The surface in question belongs to an Mth938-like domain-containing protein. The nanobody covered a stretch of strand together with the loops and helices beside it, where hydrophobic side chains sat among several charged ones.

The target sequence: MDLSESVTKHPNIIKSAAADYCEFYHQIYRQSIIIPWDDAVESVKINDVSSLNTRLIKRLAKFNPEVILLATGERIVFPDTEILTPLIKNNIGFEVLDNQAAARTFNILMSEDRKVVCLMLIAD

The starting nanobody: QVQLVESGGGLVQVGGSLRLSCVVSGSDFSLYAIGWYRQAPGKRREMVADIFSLGFALYAGSVKGRFTISRDNAKKTSYLQMNNVKPEDTGVYYCRLLARGDYWGQGTQVTVSS

Folding the sequences together gives this model.
């Protein structure tokens, strides 16, 4: 019996994450990233919650996910709720987590074939 | 020691209503999403509804318009209001907390009879 839970791992499955990095099985990022369930990881140039805006939220919504995870580093930091208006209009779930919890939640939702996008804020 | 305890299951007639409760202890309930899942005999566990920390809710297509998920952060409780129930709603209903870990309750049986 194969000890793996899957024959192939999706490249966006997260190996580990912290306030200052996100490691995949093939690459480490040390800057903030967008992690979709089934598209390439993208770097972004914001590093804290106060830099979030409606335009970035709309960019995340364009993936048409069921849920967006906002990973805010070492601890949960809630954004200004005014920027979330596009998600209300599109019935997209939104959850704020620290980076470690977000990585675990992302992987769990991926394993359940759910459409999740994670914006992970990473401090350099 | 996060614990989730479901209650409110039982026998309900087709077209009837039932309200499930999930009480959560040992966690910062208000910070995390709560989900309800169900499993019929011989089937895989499936998502029914999620409610996120800010109150956004998602529903499986099979229950949208009939079920309503809610949360009361003061009581650390999630509710699943099941209206206009159908035979296919029969199963064990589990609540789930996606916190720093993945936590499940023991389940409560719902049986829809004609």
């Amino acid at each position: 019996m194969d000890l793996s839970e899957s024959v192939t791992k999706h490249p966006n499955i997260i190996k580990s994450a912290a306030a200052d990095y996100c490691e995949f099985y093939h690459q480490i990022y040390r800057q903030s990233i967008i992690i979709p369930w089934d598209d390439a990881v993208e770097s972004v140039k914001i590093n804290d919650v106060s830099s979030l805006n409606t335009r970035l939220i709309k960019r995340l919504a364009k993936f048409n996910p069921e849920v967006i995870l906002l990973a805010t580093g070492e601890r949960i930091v809630f954004p200004d709720t005014e920027i979330l208006t596009p998600l209300i209009k599109n019935n997209i779930g939104f959850e704020v987590l620290d980076n470690q919890a977000a990585a675990r939640t992302f992987n769990i939702l991926m394993s359940e074939d759910r459409k999740v996008v994670c914006l992970m804020l990473i401090a350099d | 020691q996060v614990q989730l305890v479901e209650s409110g299951g039982g026998l309900v007639q087709v077209g009837g209503s039932l309200r499930l409760s999930c009480v959560v202890s040992g966690s910062d309930f208000s910070l995390y999403a709560i989900g309800w899942y169900r499993q019929a005999p011989g089937k895989r566990r499936e998502m029914v509804a999620d409610i996120f920390s800010l109150g956004f809710a998602l529903y499986a297509g099979s229950v949208k318009g009939r079920f309503t998920i809610s949360r009361d952060n003061a009581k650390k409780t999630s509710y699943l209001q099941m209206n206009n129930v159908k035979p296919e709603d029969t199963g064990v209903y589990y609540c789930r907390l996606l916190a720093r870990g993945d936590y499940w309750g023991q389940g409560t049986q719902v049986t829809v009879s004609s």

Every structure and outcome here was computed from models of the interface, and none was measured. Numbering runs sequentially along each chain, without an antibody scheme.

At the outset, CDR1 and CDR2 gathered around the target's G93 to L97 strand, while the binder's D50 and R96 formed salt bridges with target R114 and E112, respectively. Each step mutated the best design so far, the incumbent, and only a variant that came out ahead replaced it.

## Step 1

Y32P + S53N + F56R lowered predicted affinity. In CDR1, proline gave up the tyrosine's packing on target L97. In CDR2, N53 lost both hydrogen bonds to target E95, and R56 left a hydrophobic patch for target N91. Any of these could have contributed.

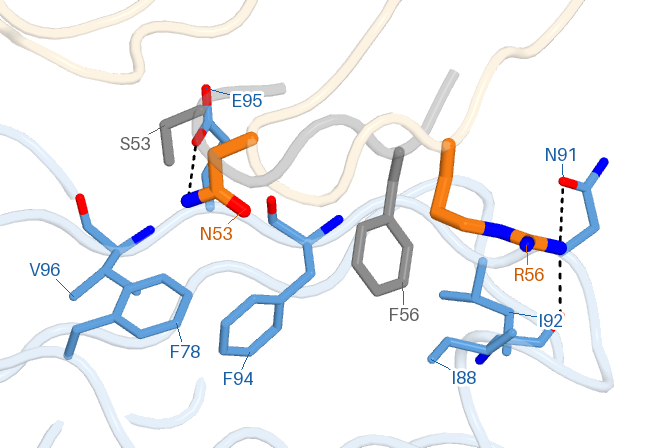
F56R and S53N near target N91, F94 and E95, with old side chains gray, new ones orange and target residues blue. Each close-up shows one of several predicted models, with close polar atoms joined by dashes; the text counts only contacts that most of the models share.

## Step 2

L31H + D50N + S53N finished about level in the prediction. The pose shifted, and N50 traded the salt bridge to target R114 for a hydrogen bond to E112. H31 lost target F78, while N53 bonded to target E95 and the V96 backbone. Gains may have offset losses.

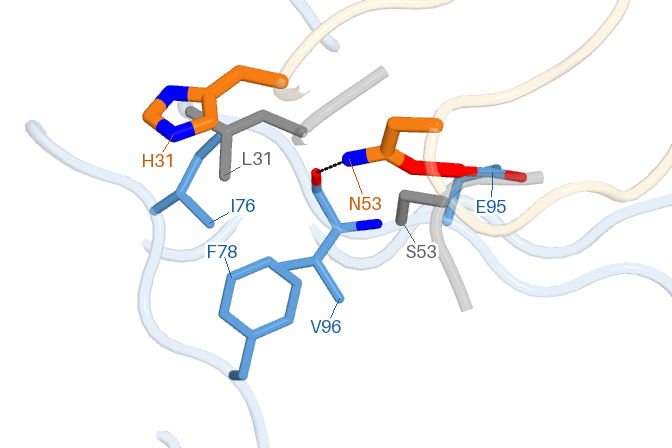
L31H and S53N beside target I76, F78, E95 and V96.

## Step 3

A33R + F52V + R96N came out far behind in the prediction, with no reliable pose. The original residues, one from each CDR, had provided a backbone hydrogen bond to target E95, broad packing across the strand and a salt bridge. Their separate effects could not be untangled.

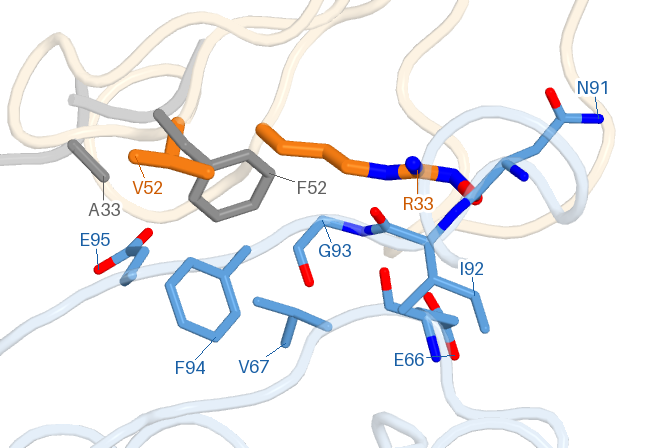
F52V and A33R near target V67, G93, F94 and E95.

## Step 4

With F52W + F56L + R100K, predicted affinity was much lower. Neither W52 nor L56 kept its predecessor's contact with target F94, and L56 moved to target N91 and I92. In CDR3, K100 preserved the salt bridge to target D98, which suggests the trouble lay in CDR2.

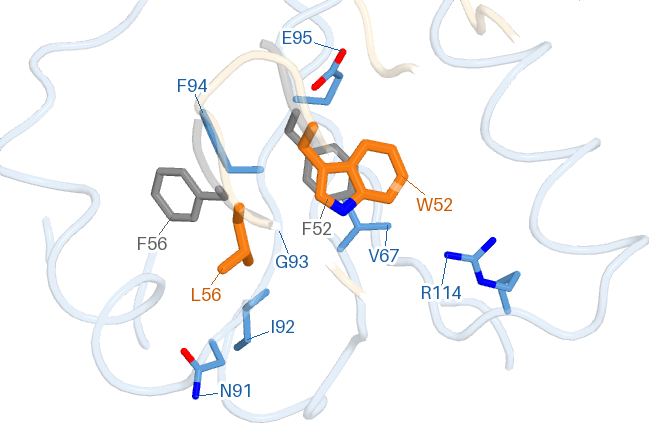
F52W and F56L among target V67, N91, I92 and F94.

## Step 5

L54F alone sharply lowered predicted affinity. This CDR2 leucine had nestled against target F78 and F94, and with phenylalanine the binder could not be placed with confidence. Both side chains are hydrophobic, so size or shape was the likely problem.

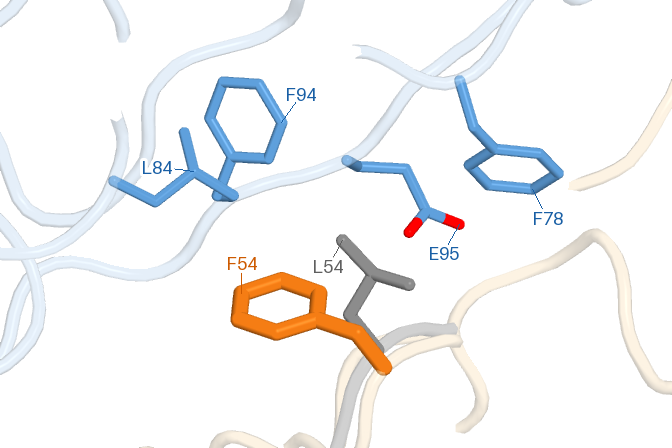
L54F laid onto the earlier design's pose, near target F78, L84 and F94.

## Step 6

The prediction put L31D + F52W + L58I far behind. Aspartate, plausibly a poor partner for nonpolar groups, lost the leucine's packing on target I76 and F78. W52 again missed target F94, whereas I58 kept the contact with target E66.

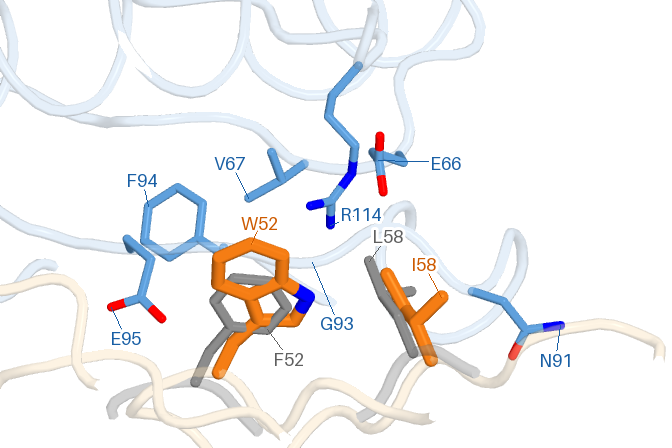
F52W and L58I near target E66, V67, F94 and R114.

## Step 7

Y32D + L58Y + R96V gave much lower predicted affinity. The replaced residues had touched target L97, E66 and E112, respectively, and valine could not supply arginine's salt bridge. No dependable pose emerged to show which change mattered.

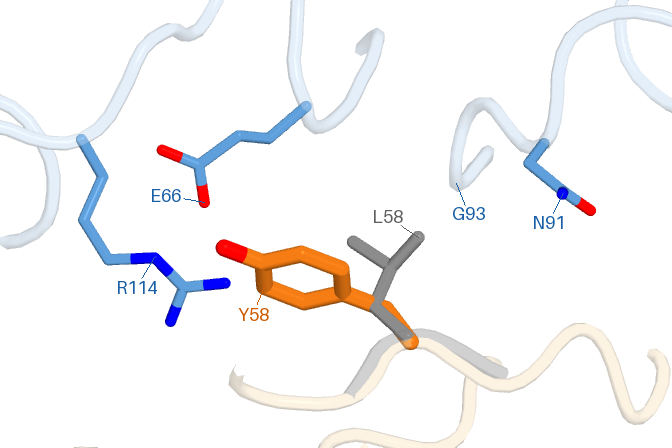
L58Y overlaid on the earlier design's pose, beside target E66 and R114.

## Step 8

F56Q raised predicted affinity and gave a new incumbent. Phenylalanine had lain against target L84, L87, I88 and F94. Glutamine instead rested on the target loop at N91 and I92 and hydrogen-bonded to the I92 backbone, while the binder's A57 gained a backbone bond to target N91.

Arginine and leucine had reached this loop in earlier combinations without those bonds. An amide pairs well with exposed backbone, and here that apparently outweighed the lost hydrophobic contact.

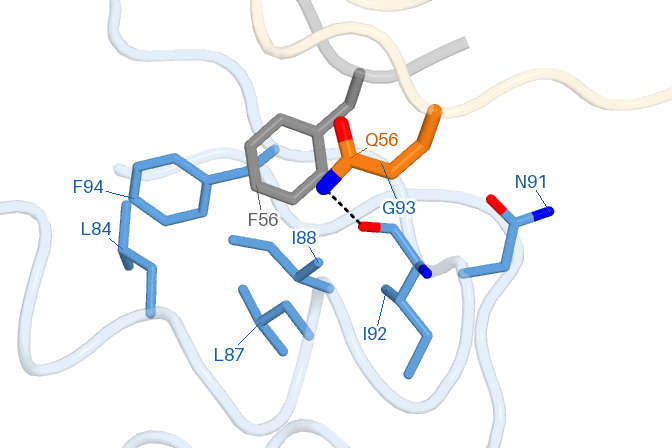
F56Q among target L84, L87, I88, N91 and I92.

## Step 9

S53Y fell far behind in the prediction. Tyrosine kept the backbone bond to target E95 but lost serine's bond to the target F94 backbone, gaining no packing of its own. Farther away, the binder's Y37 and D50 both let go of target R114, so the ring may have unsettled the wider interface.

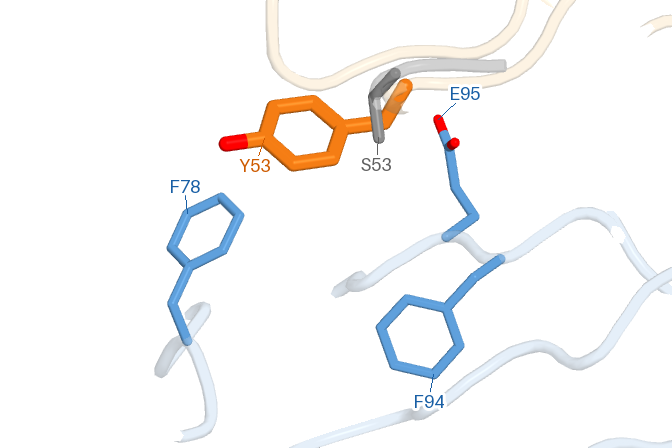
S53Y beside target F78, F94 and E95.

## Step 10

L58I left predicted affinity essentially unchanged and was not kept. Both isomers leaned on target E66, suggesting that this CDR2 position cared little where the side chain branched.

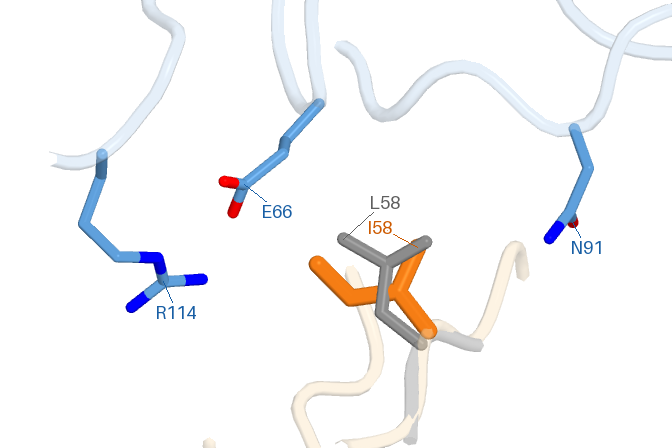
L58I near target E66, N91 and R114.

## Step 11

L31H + A57L + D102L came out ahead in the prediction, and all three were carried forward. H31 still touched target F78, and L57 kept the backbone bond to target N91. In CDR3, L102 stayed against target I108 while removing a negative charge near target E112, and the binder's L98 gained packing on target E95 and L97. Relief of repulsion is a plausible explanation, though D102L was never tested alone.

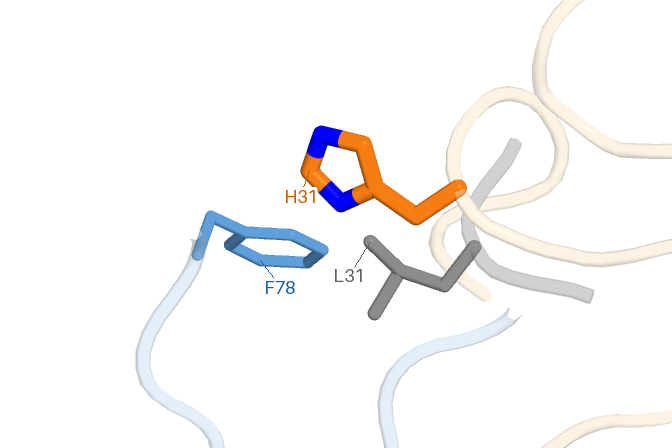
L31H next to target F78.

## Step 12

Predicted affinity was far lower for Y32I + F52P + L57F, and the pose was uncertain. Y32 had only grazed the target, but F52 had covered target V67, G93 and E95. Proline there removed the aromatic ring and may also have distorted CDR2.

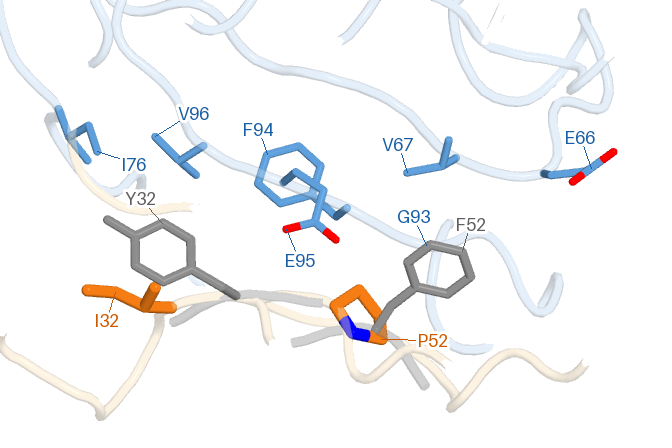
F52P and Y32I near target V67, I76, G93 and E95.

## Step 13

S53N + L57F + L58I came out behind in the prediction. F57 and I58 maintained the existing contacts, but N53 lost serine's hydrogen bonds to target F94 and E95 and merely brushed F78. That made N53 the likeliest cause, although it had found partners in the shifted pose of step 2.

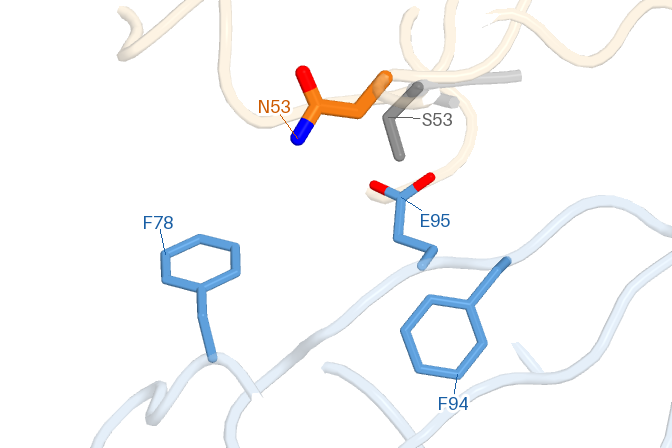
S53N beside target F78, F94 and E95.

## Step 14

D50Q + R96L + L98F drove predicted affinity much lower, leaving no trustworthy pose. The binder lost the charges that paired with target R114 and E112, and a bulkier ring replaced the leucine against target E95, L97 and T105. Lost charge, crowding or both could have been responsible.

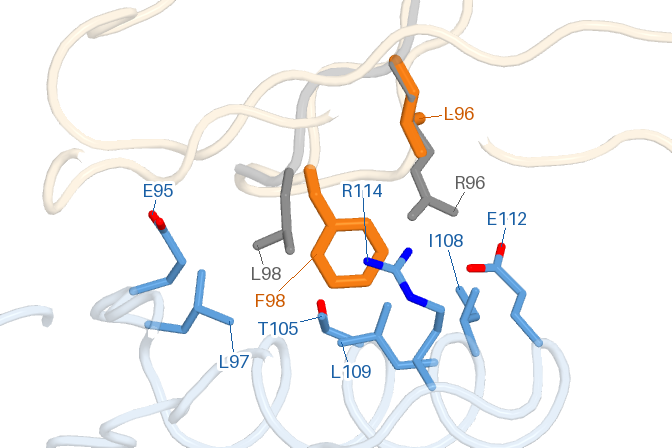
L98F and R96L laid onto the earlier design's pose, near target L97, T105 and E112.

## Step 15

H31R made no real difference to predicted affinity, so histidine stayed. Arginine lay against target F78, as histidine and leucine had, suggesting that this contact accepted quite different side chains.

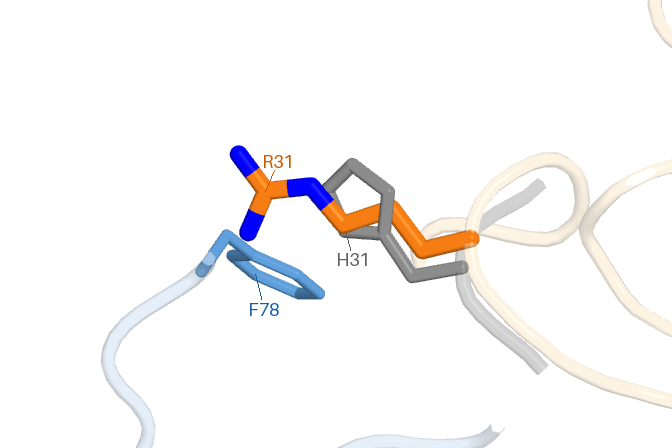
H31R next to target F78.

## Step 16

With H31R + S53Y + L57A, predicted affinity was higher, and the variant became the incumbent. Y53 exchanged serine's hydrogen bonds for packing on target F78, F94 and V96, a hydrophobic cluster suited to an aromatic ring. The binder's F52 regained target F94, while R31 and the restored A57 kept their positions' contacts.

Recall that the same tyrosine fared badly in step 9. That variant differed from this one only in having L31 and D102, so the ring's fit seems to have depended on one or both of those positions.

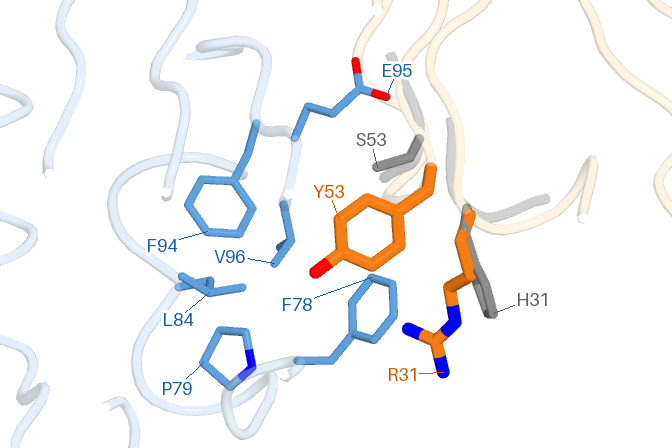
S53Y and H31R among target F78, F94 and V96.

## Step 17

D50R + F52W + Q56R landed far behind in the prediction, without a convincing pose. R50 put a positive charge where aspartate had paired with target R114, probably causing repulsion. The other mutations enlarged the ring over the strand and removed the amide that bonded to target I92.

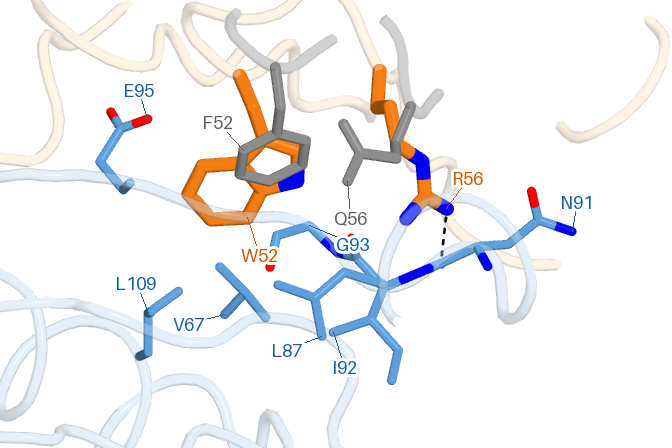
Q56R and F52W near target V67, N91, I92 and G93.

## Step 18

A99L made predicted affinity much lower. The CDR3 alanine had tucked against target L97, whereas leucine found no lasting contact. The binder's Y32 also lost target L97, and F52 lost target F94. A regained salt bridge from R100 to target D98 did not compensate, and the site probably had room only for something small.

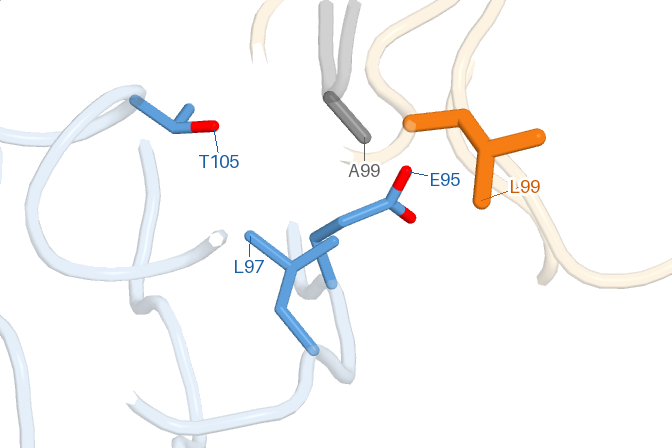
A99L near target E95, L97 and T105.

## Step 19

F52I came out far behind in the prediction. Phenylalanine had spanned target V67, G93 and F94, and with isoleucine no pose was reliable. Hydrophobicity alone was apparently insufficient, perhaps because a flat ring fits more closely over a glycine.

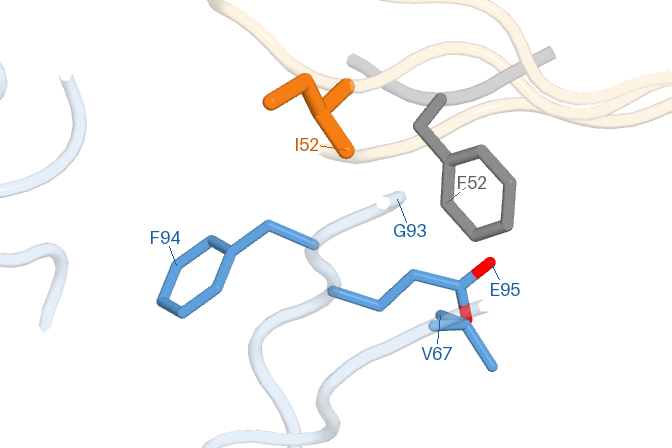
F52I beside target V67, G93, F94 and E95.

## The design and its target

The best design overall came from step 16. It carried L31R + S53Y + F56Q + D102L relative to the start, with much higher predicted affinity and a confidently modelled interface.

Its sequence: QVQLVESGGGLVQVGGSLRLSCVVSGSDFSRYAIGWYRQAPGKRREMVADIFYLGQALYAGSVKGRFTISRDNAKKTSYLQMNNVKPEDTGVYYCRLLARGLYWGQGTQVTVSS

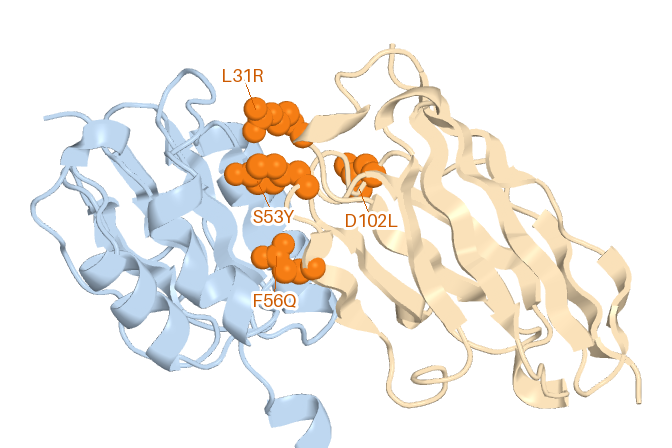
The whole final complex, with the target pale blue, the binder pale orange and side chains that differ from the start as orange spheres.

So what did this target want from a binder? The predictions favored an interface carried largely by CDR2: phenylalanine at 52 over target V67, G93 and F94, leucine at 54, and glutamine at 56 bonding to the target's I92 backbone. Position 53 worked as a hydrogen-bonding serine or, alongside R31 and L102, as a tyrosine in the hydrophobic cluster.

Around that core, they favored a small residue at binder position 99, possibly an uncharged one at 102, and D50 and R96 opposite target R114 and E112. The evidence for those salt bridges came only from combined mutations, and one combination containing D50N was tolerated. Binder positions 31, 57 and 58 allowed some variety.

The predictions argued against adding bulk at 54 or 99, against removing R96 or reversing the charge at 50, and most consistently against replacing F52, since every variant that did so fell far behind.